# Antibody designs against UPF0225 protein HGA08_02735

The target is UPF0225 protein HGA08_02735 from Actinomycetes: MTDSSPAHTAPHRPEDTDRCPCGSGEQFGRCCGPRLDGTSPAPTAEALMRSRYTAFAVGDSGYLLRSWHPRTRPSTLEPDPRQHWISLQIFGTEAGGLFDQSGVVEFRATYRFEGRRGVLAECSRFARVNGDWFYVDGDIET

The starting antibody Fv, numbered sequentially along each chain: VH: EVTLKESGPALVKPTQTLTLTCTFSGFPLSDLGLRIGWIRQPPGKALEWLANINWNDEKYYNPSLKNRLTISKDTSKNQVVLTMTNMDPVDTATYYCARLTILGIAVWGQGTMVTVSS VL: DIQMTQSPSSLSASVGDRVTITCLASEDLGDGLAWYQQKPGKAPKLLIYEADILQSGVPSRFSGSGSGTDYTLTISSLQPEDFATYYCQQVFSYLTTFGGGTKVEIK

Structure prediction before any mutation:
């Protein structure tokens, strides 16, 4: 007898044709999917921010560490599995375009934690190193 | 602790330009994501957002008033300045300075009453 | 820009009443909505942000609900200190907009 047991935790990775968790309105396979699987790096700071949100939403801690600037990267990252991400809104950017070497993205991300809604509002810094974008750090609104 | 204090004239004649200054403390103006703005309220009427200015000098104006408003900041003095041209008696209101966030406004100045009359 | 329609414009209520105030937006706010209380001669005080999260120090009789374009502030059991004017604000955009206000008066 084979069934889906409670101990089998299915990854929440979307299908390529599903709407991307980042809320861009694009399909996952045409938005964040290629960033997460490494086939097409994020071309802008905003694209990196969207991909990192999606990685939080699907529990991909490996991608989060790989996309973190080496100077600021934590030694470990253990996303809390009780934190369920709901939505992302990008408010604005400064620089962070195709030819820029740094960028800023201001965003609001909502989540549910143990049945209660919460919000992360952050103004985040990004930097390009050898052609690739990385998350540096940010100021969190409290 | 964050504080905001409005200063400017209490009385302005019609057609004159109003200049209001917001002096703030408790945050450096260079803080990433800092946004200071102005809201007014005519006596007995609703709140109306006027303008805000971000840490990176991006400026946003109420579309219905944008031709009359200019907002700027002076980081050396921890000040944000609003000018409003061609004042009219309908512009009589309490003017508030506020620290705006993308979640809402938790810090308001005490407000300054501006009366526009001949 | 985003229009906010707040209703009712005023209401009369007694201590202990359940009070409901609504705010309708001209477009989906993605829960980017705040509620304020204002007493005469004072600056507004933030009650609720992100549609339903209580600001620190706000009594639990206040609650927010709704999504999309329709939002509600509820006071479950009105207290004497709750007679005030209430405003909603959309913060979905840097071009923020307030509702027209709801004055809650003693019956």
């Amino acid at each position: 007898m084979t069934d889906s047991s409670p101990a089998h935790t299915a990854p929440h990775r979307p299908e390529d044709t599903d709407r991307c968790p980042c809320g861009s309105g694009e399909q996952f396979g045409r938005c964040c999917g290629p960033r997460l699987d490494g086939t097409s790096p994020a071309p802008t700071a905003e694209a990196l921010m969207r991909s990192r949100y999606t990685a939080f939403a699907v529990g991909d801690s490996g991608y989060l560490l790989r996309s973190w600037h080496p100077r600021t990267r934590p030694s470990t990252l253990e996303p809390d599995p009780r934190q369920h991400w709901i939505s992302l809104q990008i408010f604005g950017t400064e620089a962070g375009g195709l030819f820029d070497q740094s960028g800023v993205v201001e965003f609001r991300a909502t989540y549910r934690f143990e049945g209660r809604r919460g919000v992360l509002a952050e103004c985040s810094r990004f930097a390009r190193v050898n052609g690739d974008w990385f998350y540096v750090d940010g100021d969190i609104e409290t | 602790e964050v504080t905001l204090k409005e200063s400017g004239p209490a009385l302005v004649k019609p057609t004159q330009t109003l200049t209001l200054t917001c002096t703030f403390s408790g945050f450096p103006l260079s803080d990433l994501g800092l946004r200071i703005g102005w809201i007014r309220q005519p006596p007995g009427k609703a709140l109306e957002w006027l303008a805000n200015i971000n840490w990176n000098d991006e400026k946003y104006y109420n579309p219905s008033l944008k031709n009359r408003l200019t907002i700027s900041k002076d980081t050396s003095k921890n000040q944000v300045v609003l000018t409003m041209t061609n004042m009219d008696p309908v512009d009589t209101a309490t003017y508030y300075c506020a620290r705006l966030t993308i979640l809402g406004i938790a810090v308001w100045g005490q407000g300054t009453m501006v009366t526009v009359s001949s | 820009d985003i229009q906010m329609t707040q209703s009712p414009s005023s209401l009369s209520a007694s201590v202990g009443d359940r009070v409901t105030i609504t705010c309708l937006a001209s477009e989906d706010l993605g829960d980017g909505l705040a509620w304020y209380q204002q007493k005469p001669g004072k600056a507004p005080k933030l009650l609720i942000y992100e549609a339903d999260i209580l600001q620190s120090g706000v009594p639990s009789r206040f609650s927010g609900s709704g999504s999309g374009t329709d939002y509600t502030l509820t006071i479950s059991s009105l207290q004497p200190e709750d007679f005030a004017t209430y405003y909603c604000q959309q913060v979905f955009s840097y071009l923020t907009t307030f509702g027209g206000g709801t004055k809650v008066e003693i019956k």

All structures and binding effects here are computed predictions, not measurements.

## Design 1

What does heavy-chain L32M do to the starting design?

Predicted affinity is lower. In CDR-H1, Leu32 rests against the target's Val104, Cys123, Arg125 and Asp139. Methionine keeps the backbone hydrogen bond to Asp139 but loses the packing there, and heavy-chain Trp55 loses contact with target Val104. Branched leucine seems the better fit, and the start remains the incumbent.

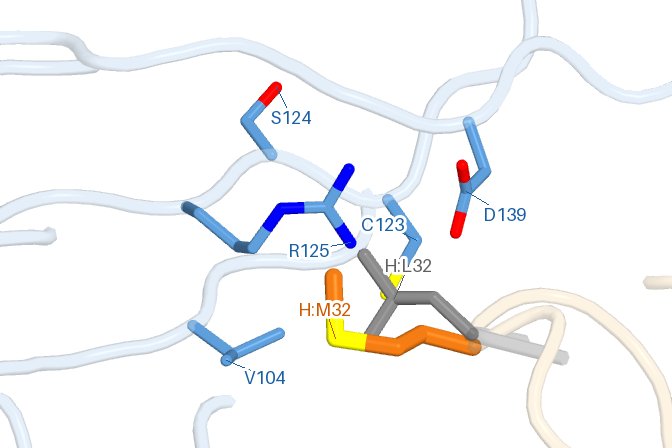
Heavy-chain L32M, old side chain gray and new orange, with target Val104, Cys123, Arg125 and Asp139 in blue. Each close-up shows one of several predicted models, with close polar atoms joined by dashes; the text follows the consensus of the predictions, so the two can differ.

## Design 2

How does heavy-chain G33K + I102Y + L103W fare?

It is predicted to bind far more weakly. Gly33 in CDR-H1 grazes the target, while Ile102 and Leu103 in CDR-H3 together cover target Phe91, Glu106, Arg108, Val119 and Ala121. Larger side chains may crowd this patch, but the variant cannot be placed reliably, and no single swap can be blamed.

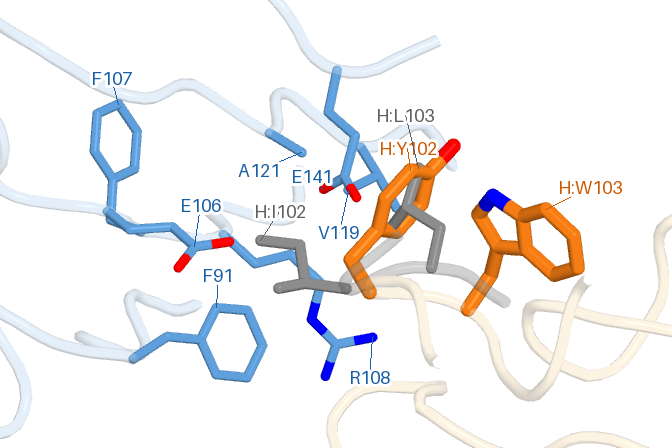
Heavy-chain I102Y + L103W near target Phe91, Arg108, Val119 and Ala121.

## Design 3

What follows from light-chain F92I + Y94I?

The predicted effect is strongly negative. In the incumbent's CDR-L3, Phe92 lies against target Gln89, while Tyr94 touches target Phe91 and hydrogen-bonds to target Glu106. Isoleucine offers neither a ring nor a hydroxyl, a plausible cost, although the new pose is uncertain.

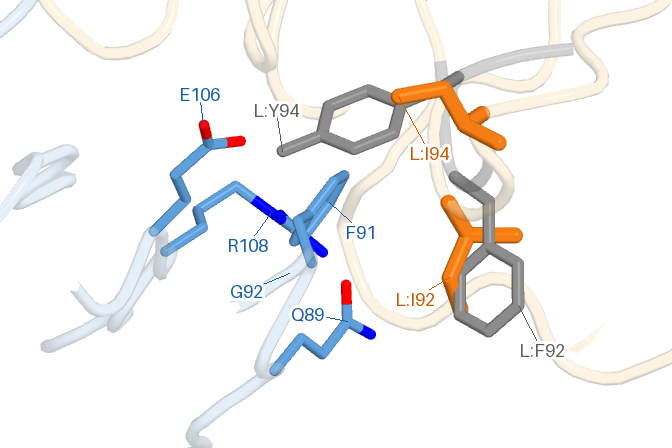
Light-chain F92I + Y94I beside target Gln89, Phe91 and Glu106.

## Design 4

Which way does light-chain V91T move predicted affinity?

Predicted affinity is higher, and this design becomes the incumbent. Val91 in CDR-L3 only brushes target Phe91 and Arg108; threonine, similar in size but polar, brushes just Phe91. Elsewhere, heavy-chain Glu58 approaches the like-charged target Glu94. These contacts do not explain the gain.

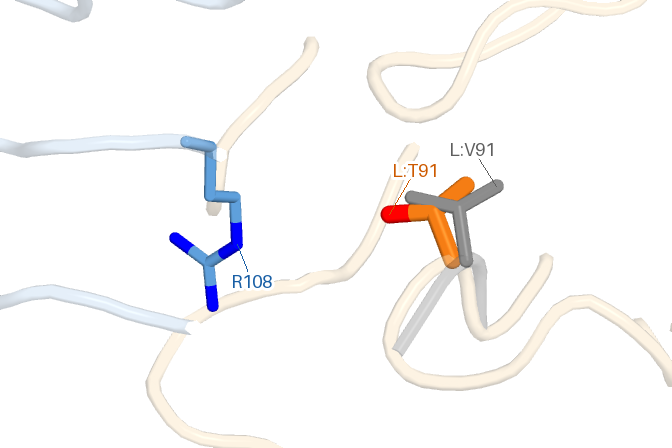
Light-chain V91T with target Arg108.

## Design 5

What happens when light-chain G32D + F92Y is added?

The pair is predicted to destabilize the complex greatly. Gly32 in CDR-L1 lightly touches target Arg108, and light-chain Phe92 meets target Gln89. An added carboxylate or hydroxyl might lack room, but without a dependable pose the cause stays open.

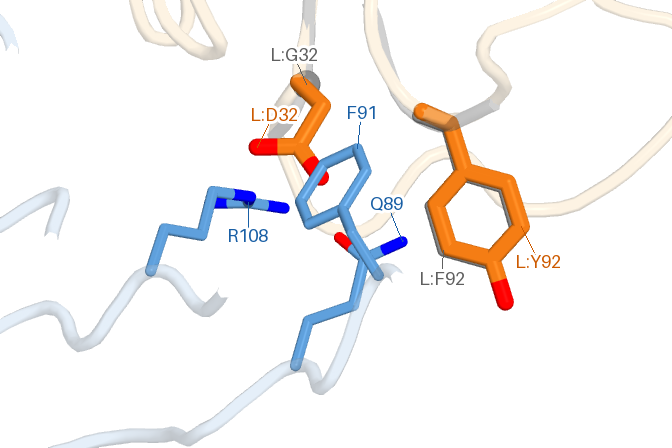
Light-chain G32D + F92Y laid onto the incumbent's pose, with target Gln89, Phe91 and Arg108.

## Design 6

How does heavy-chain I102M compare with the incumbent?

Predicted affinity is much lower. Ile102 nestles among the target's Phe91, Glu106, Arg108 and Ala121, whereas the methionine variant has no trustworthy placement. Both residues are hydrophobic, so the site may prefer a compact, branched shape to a longer, flexible one.

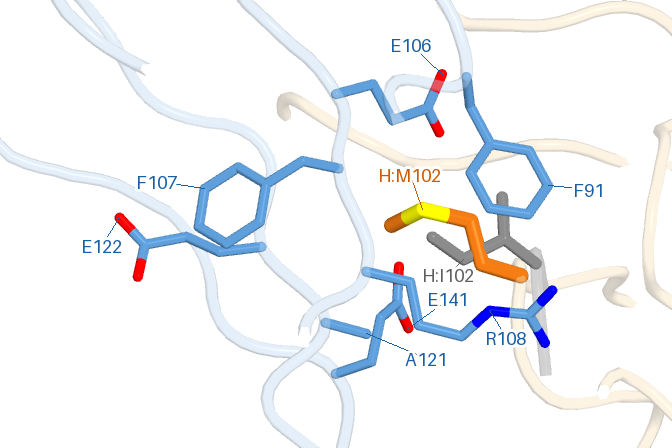
Heavy-chain I102M among target Phe91, Glu106, Arg108 and Ala121.

## Design 7

What is the effect of heavy-chain I102L + light-chain D31Y?

The predicted effect is positive, and both swaps enter the incumbent. Leu102 keeps isoleucine's packing partners, adds target Phe107 and Glu141, and gains a backbone hydrogen bond to target Arg108. In CDR-L1, Tyr31 lies against target Arg117, replacing aspartate's salt bridge. Aromatic rings often pair well with arginine, but this comparison cannot divide the credit.

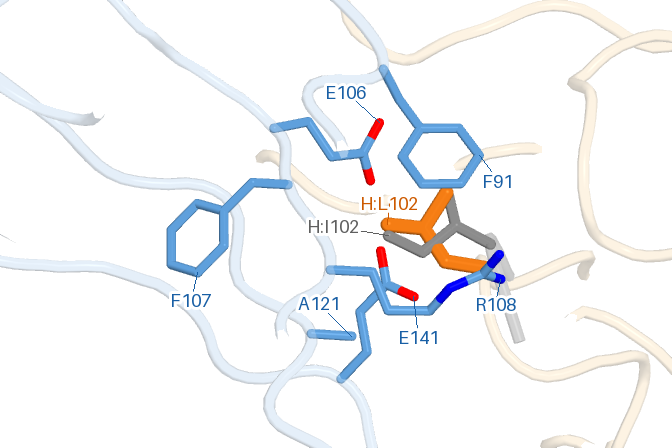
Heavy-chain I102L with target Phe91, Phe107, Arg108 and Glu141.

## Design 8

What does light-chain Y31D do in this background?

The design is predicted to bind much more weakly, so Tyr31 stays. Removing the ring that meets target Arg117 leaves the pose unresolved. This swap isolates tyrosine's value alongside heavy-chain Leu102, and suggests that its broad surface serves better here than a negative charge.

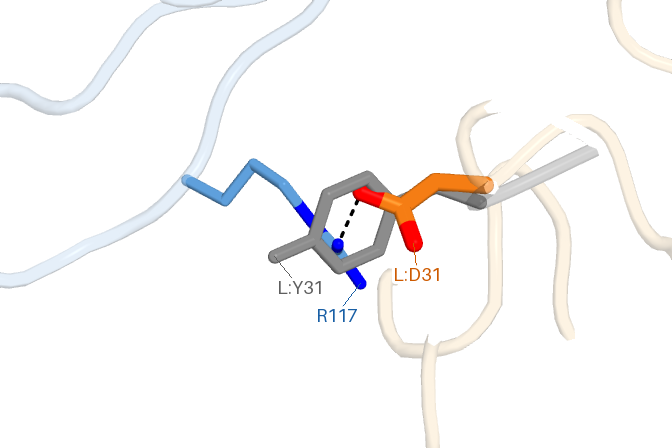
Light-chain Y31D beside target Arg117.

## Design 9

Where does heavy-chain L34T + L102I + light-chain Y94H stand?

It is predicted to bind more tightly and takes over as the incumbent. Light-chain His94 gives up tyrosine's hydrogen bond to target Glu106 for one to the backbone of target Phe91, while still touching that residue. Heavy-chain Ile102 returns to its starting contacts, and position 34 has no persistent target contact with either side chain.

Elsewhere, heavy-chain Leu103 reaches target Glu141 and light-chain Tyr31 reaches target Thr110, while heavy-chain Leu32 loses its backbone bond to target Asp139. The gain cannot be assigned to any one swap.

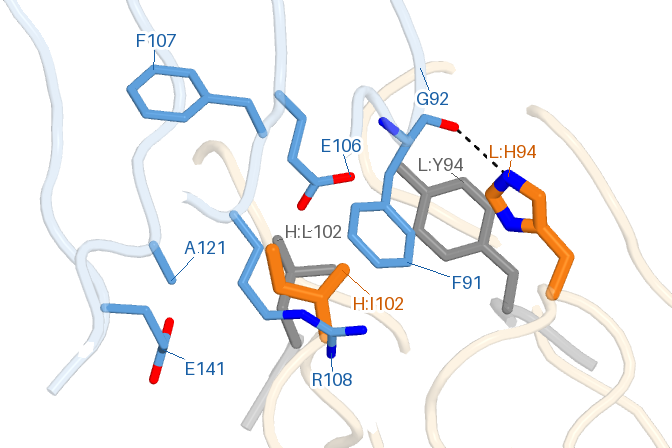
Heavy-chain L102I + light-chain Y94H near target Phe91, Glu106 and Arg108.

## Design 10

What comes of heavy-chain N56R?

Predicted affinity is far lower. Asn56 in CDR-H2 hydrogen-bonds to the backbone of target Thr93. Arginine instead forms a salt bridge with target Glu94, while neighboring heavy-chain Trp55 loses its packing against target Thr93 and Glu94 and its hydrogen bond to target Glu106. The new charge pair apparently cannot repay that disruption.

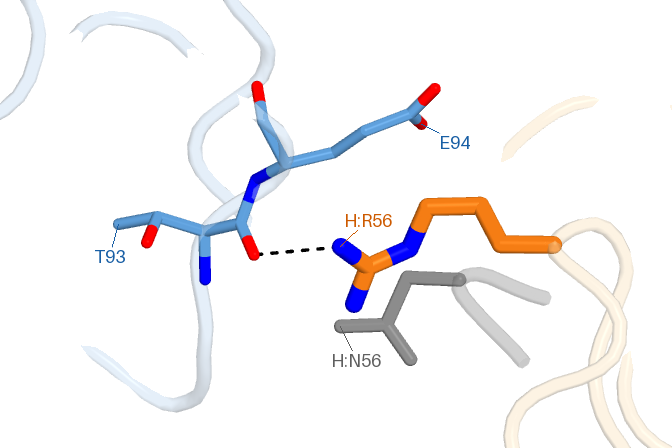
Heavy-chain N56R with target Thr93 and Glu94.

## Design 11

How does the complex respond to light-chain D52Y?

The swap is predicted to destabilize it severely. Asp52 in CDR-L2 forms a salt bridge with target Arg117, which tyrosine merely leans against. Heavy-chain Trp55 and Asn56 also lose hydrogen bonds to the target. With light-chain Tyr31 already beside that arginine, a countercharge is probably more useful than another ring.

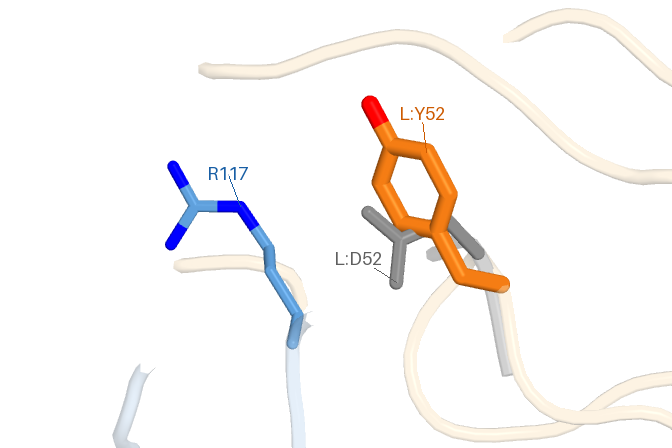
Light-chain D52Y next to target Arg117.

## Design 12

What results from light-chain D52Y + T91E + H94I?

The predicted effect is negative and large. The swaps remove the charge paired with target Arg117 and the histidine bonded to target Phe91. They also replace light-chain Thr91, which makes a backbone hydrogen bond to target Arg108. No reliable pose emerges, and since D52Y is costly alone, little can be concluded about the others.

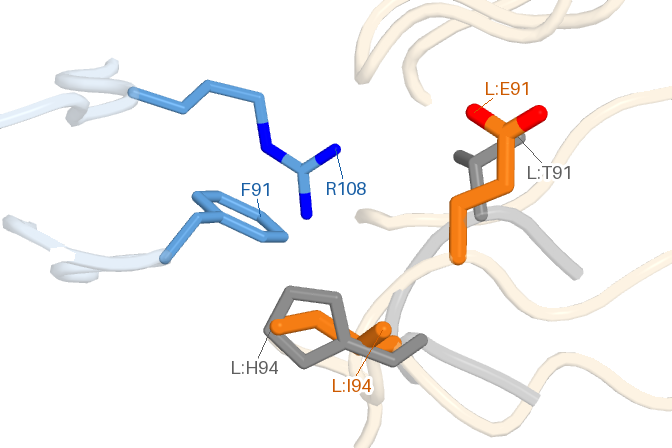
Light-chain T91E + H94I near target Phe91 and Arg108.

## Design 13

How does heavy-chain W55V + light-chain H94L perform?

It is predicted to bind far more weakly. Trp55 spans the target's Thr93, Glu94, Val104, Glu106 and Cys123, whereas the small valine makes no lasting contact. Leu94 still touches target Phe91, but its side chain cannot hydrogen-bond. Either loss could matter, and new CDR-H1 contacts with target Asp139 appear not to compensate.

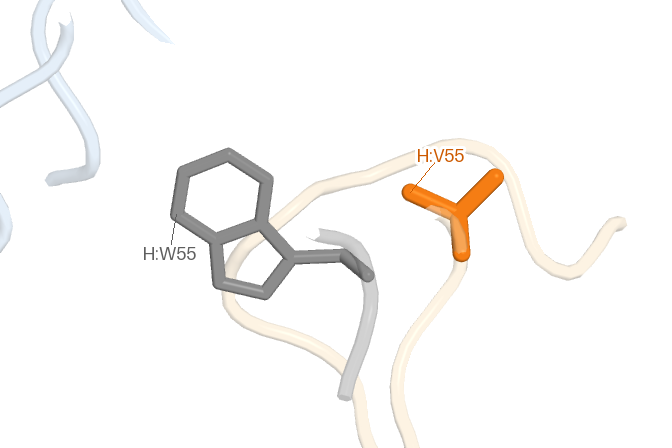
Heavy-chain W55V, with the old binder laid onto the new pose and no target residue close enough to draw.

## Design 14

What does light-chain Y31N + Y49T change?

Predicted affinity is much lower. Asn31 retains tyrosine's contact with target Arg117 but not target Thr110, and framework position 49 loses its faint touch on target Val119. The salt bridge from light-chain Asp52 also disappears, as does some packing by light-chain Ile53 and heavy-chain Ile102. One or both tyrosines may help position these residues.

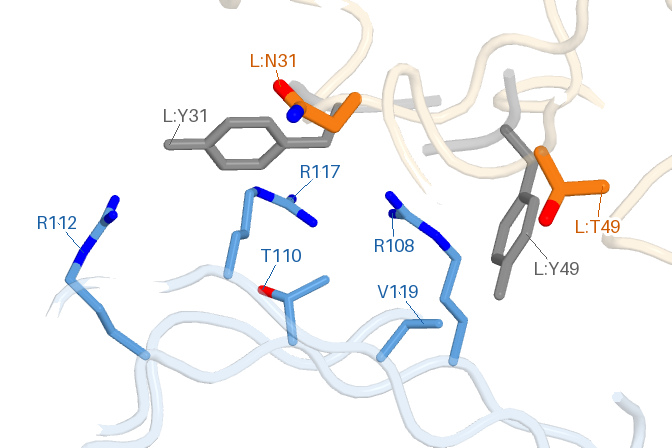
Light-chain Y31N + Y49T with target Thr110, Arg117 and Val119.

## Design 15

What is expected of heavy-chain L103Y + light-chain E50A + D52A?

These swaps are predicted to destabilize the complex greatly, leaving the incumbent in place. The alanines remove the carboxylates that pair with target Arg108 and Arg117, while tyrosine adds bulk where Leu103 meets target Val119 and Ala121. Lost charge and crowding are both plausible, but the pose is too uncertain to tell.

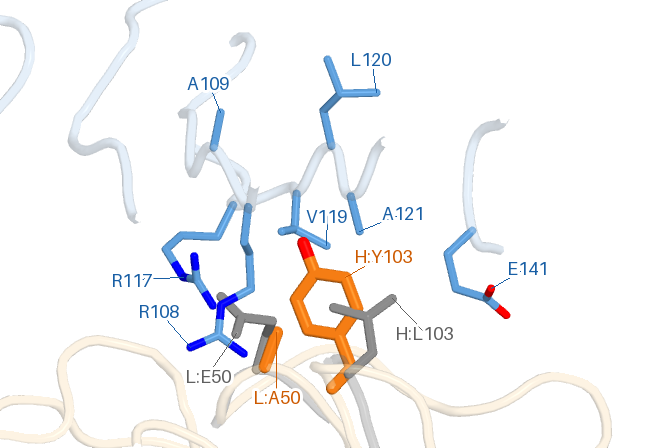
Heavy-chain L103Y + light-chain E50A laid onto the incumbent's pose, near target Arg108, Arg117, Val119 and Ala121.

## What the predictions favor

Design 9 is the best overall, with far higher predicted affinity than the start. It carries heavy-chain L34T and light-chain D31Y + V91T + Y94H.

Its sequence: VH: EVTLKESGPALVKPTQTLTLTCTFSGFPLSDLGTRIGWIRQPPGKALEWLANINWNDEKYYNPSLKNRLTISKDTSKNQVVLTMTNMDPVDTATYYCARLTILGIAVWGQGTMVTVSS VL: DIQMTQSPSSLSASVGDRVTITCLASEDLGYGLAWYQQKPGKAPKLLIYEADILQSGVPSRFSGSGSGTDYTLTISSLQPEDFATYYCQQTFSHLTTFGGGTKVEIK

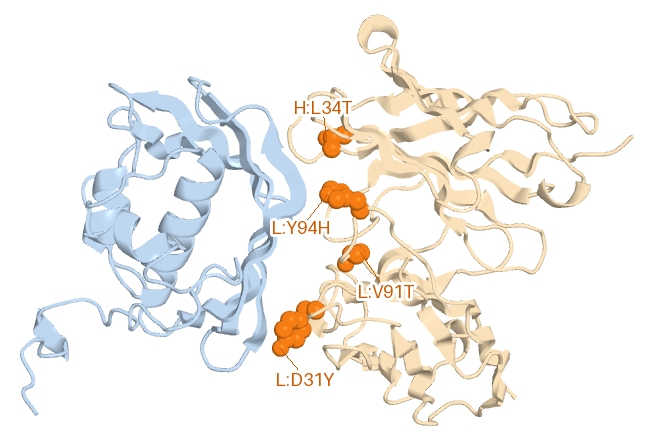
The final complex, target pale blue and binder pale orange, with side chains that differ from the start as orange spheres.

On the heavy chain, the predictions favor hydrophobic side chains fitted to the target's strands. Ile102 and Leu103 cover the patch around target Phe91, Arg108, Val119 and Ala121, and leucine also serves at 102 when light-chain Tyr31 is present. Heavy-chain Leu32 and the broad Trp55 cover target Val104 and Cys123, with the small, polar Asn56 alongside. Heavy-chain Arg35 and Arg99 pair with target Glu106 and Glu141, although no swap tests them.

On the light chain, the predictions favor acids at 50 and 52 facing target Arg108 and Arg117, and tyrosine at 31 against target Thr110 and Arg117. In CDR-L3, threonine is preferred to valine at 91, while the rings of Phe92 and His94 meet target Gln89 and Phe91.

The single swaps to avoid are methionine at heavy-chain 32 or 102, arginine at heavy-chain 56, aspartate at light-chain 31 and tyrosine at light-chain 52. Combined swaps also argue, less specifically, against bulky aromatics at heavy-chain 102 and 103, shrinking heavy-chain Trp55, and replacing the CDR-L3 rings with aliphatic side chains.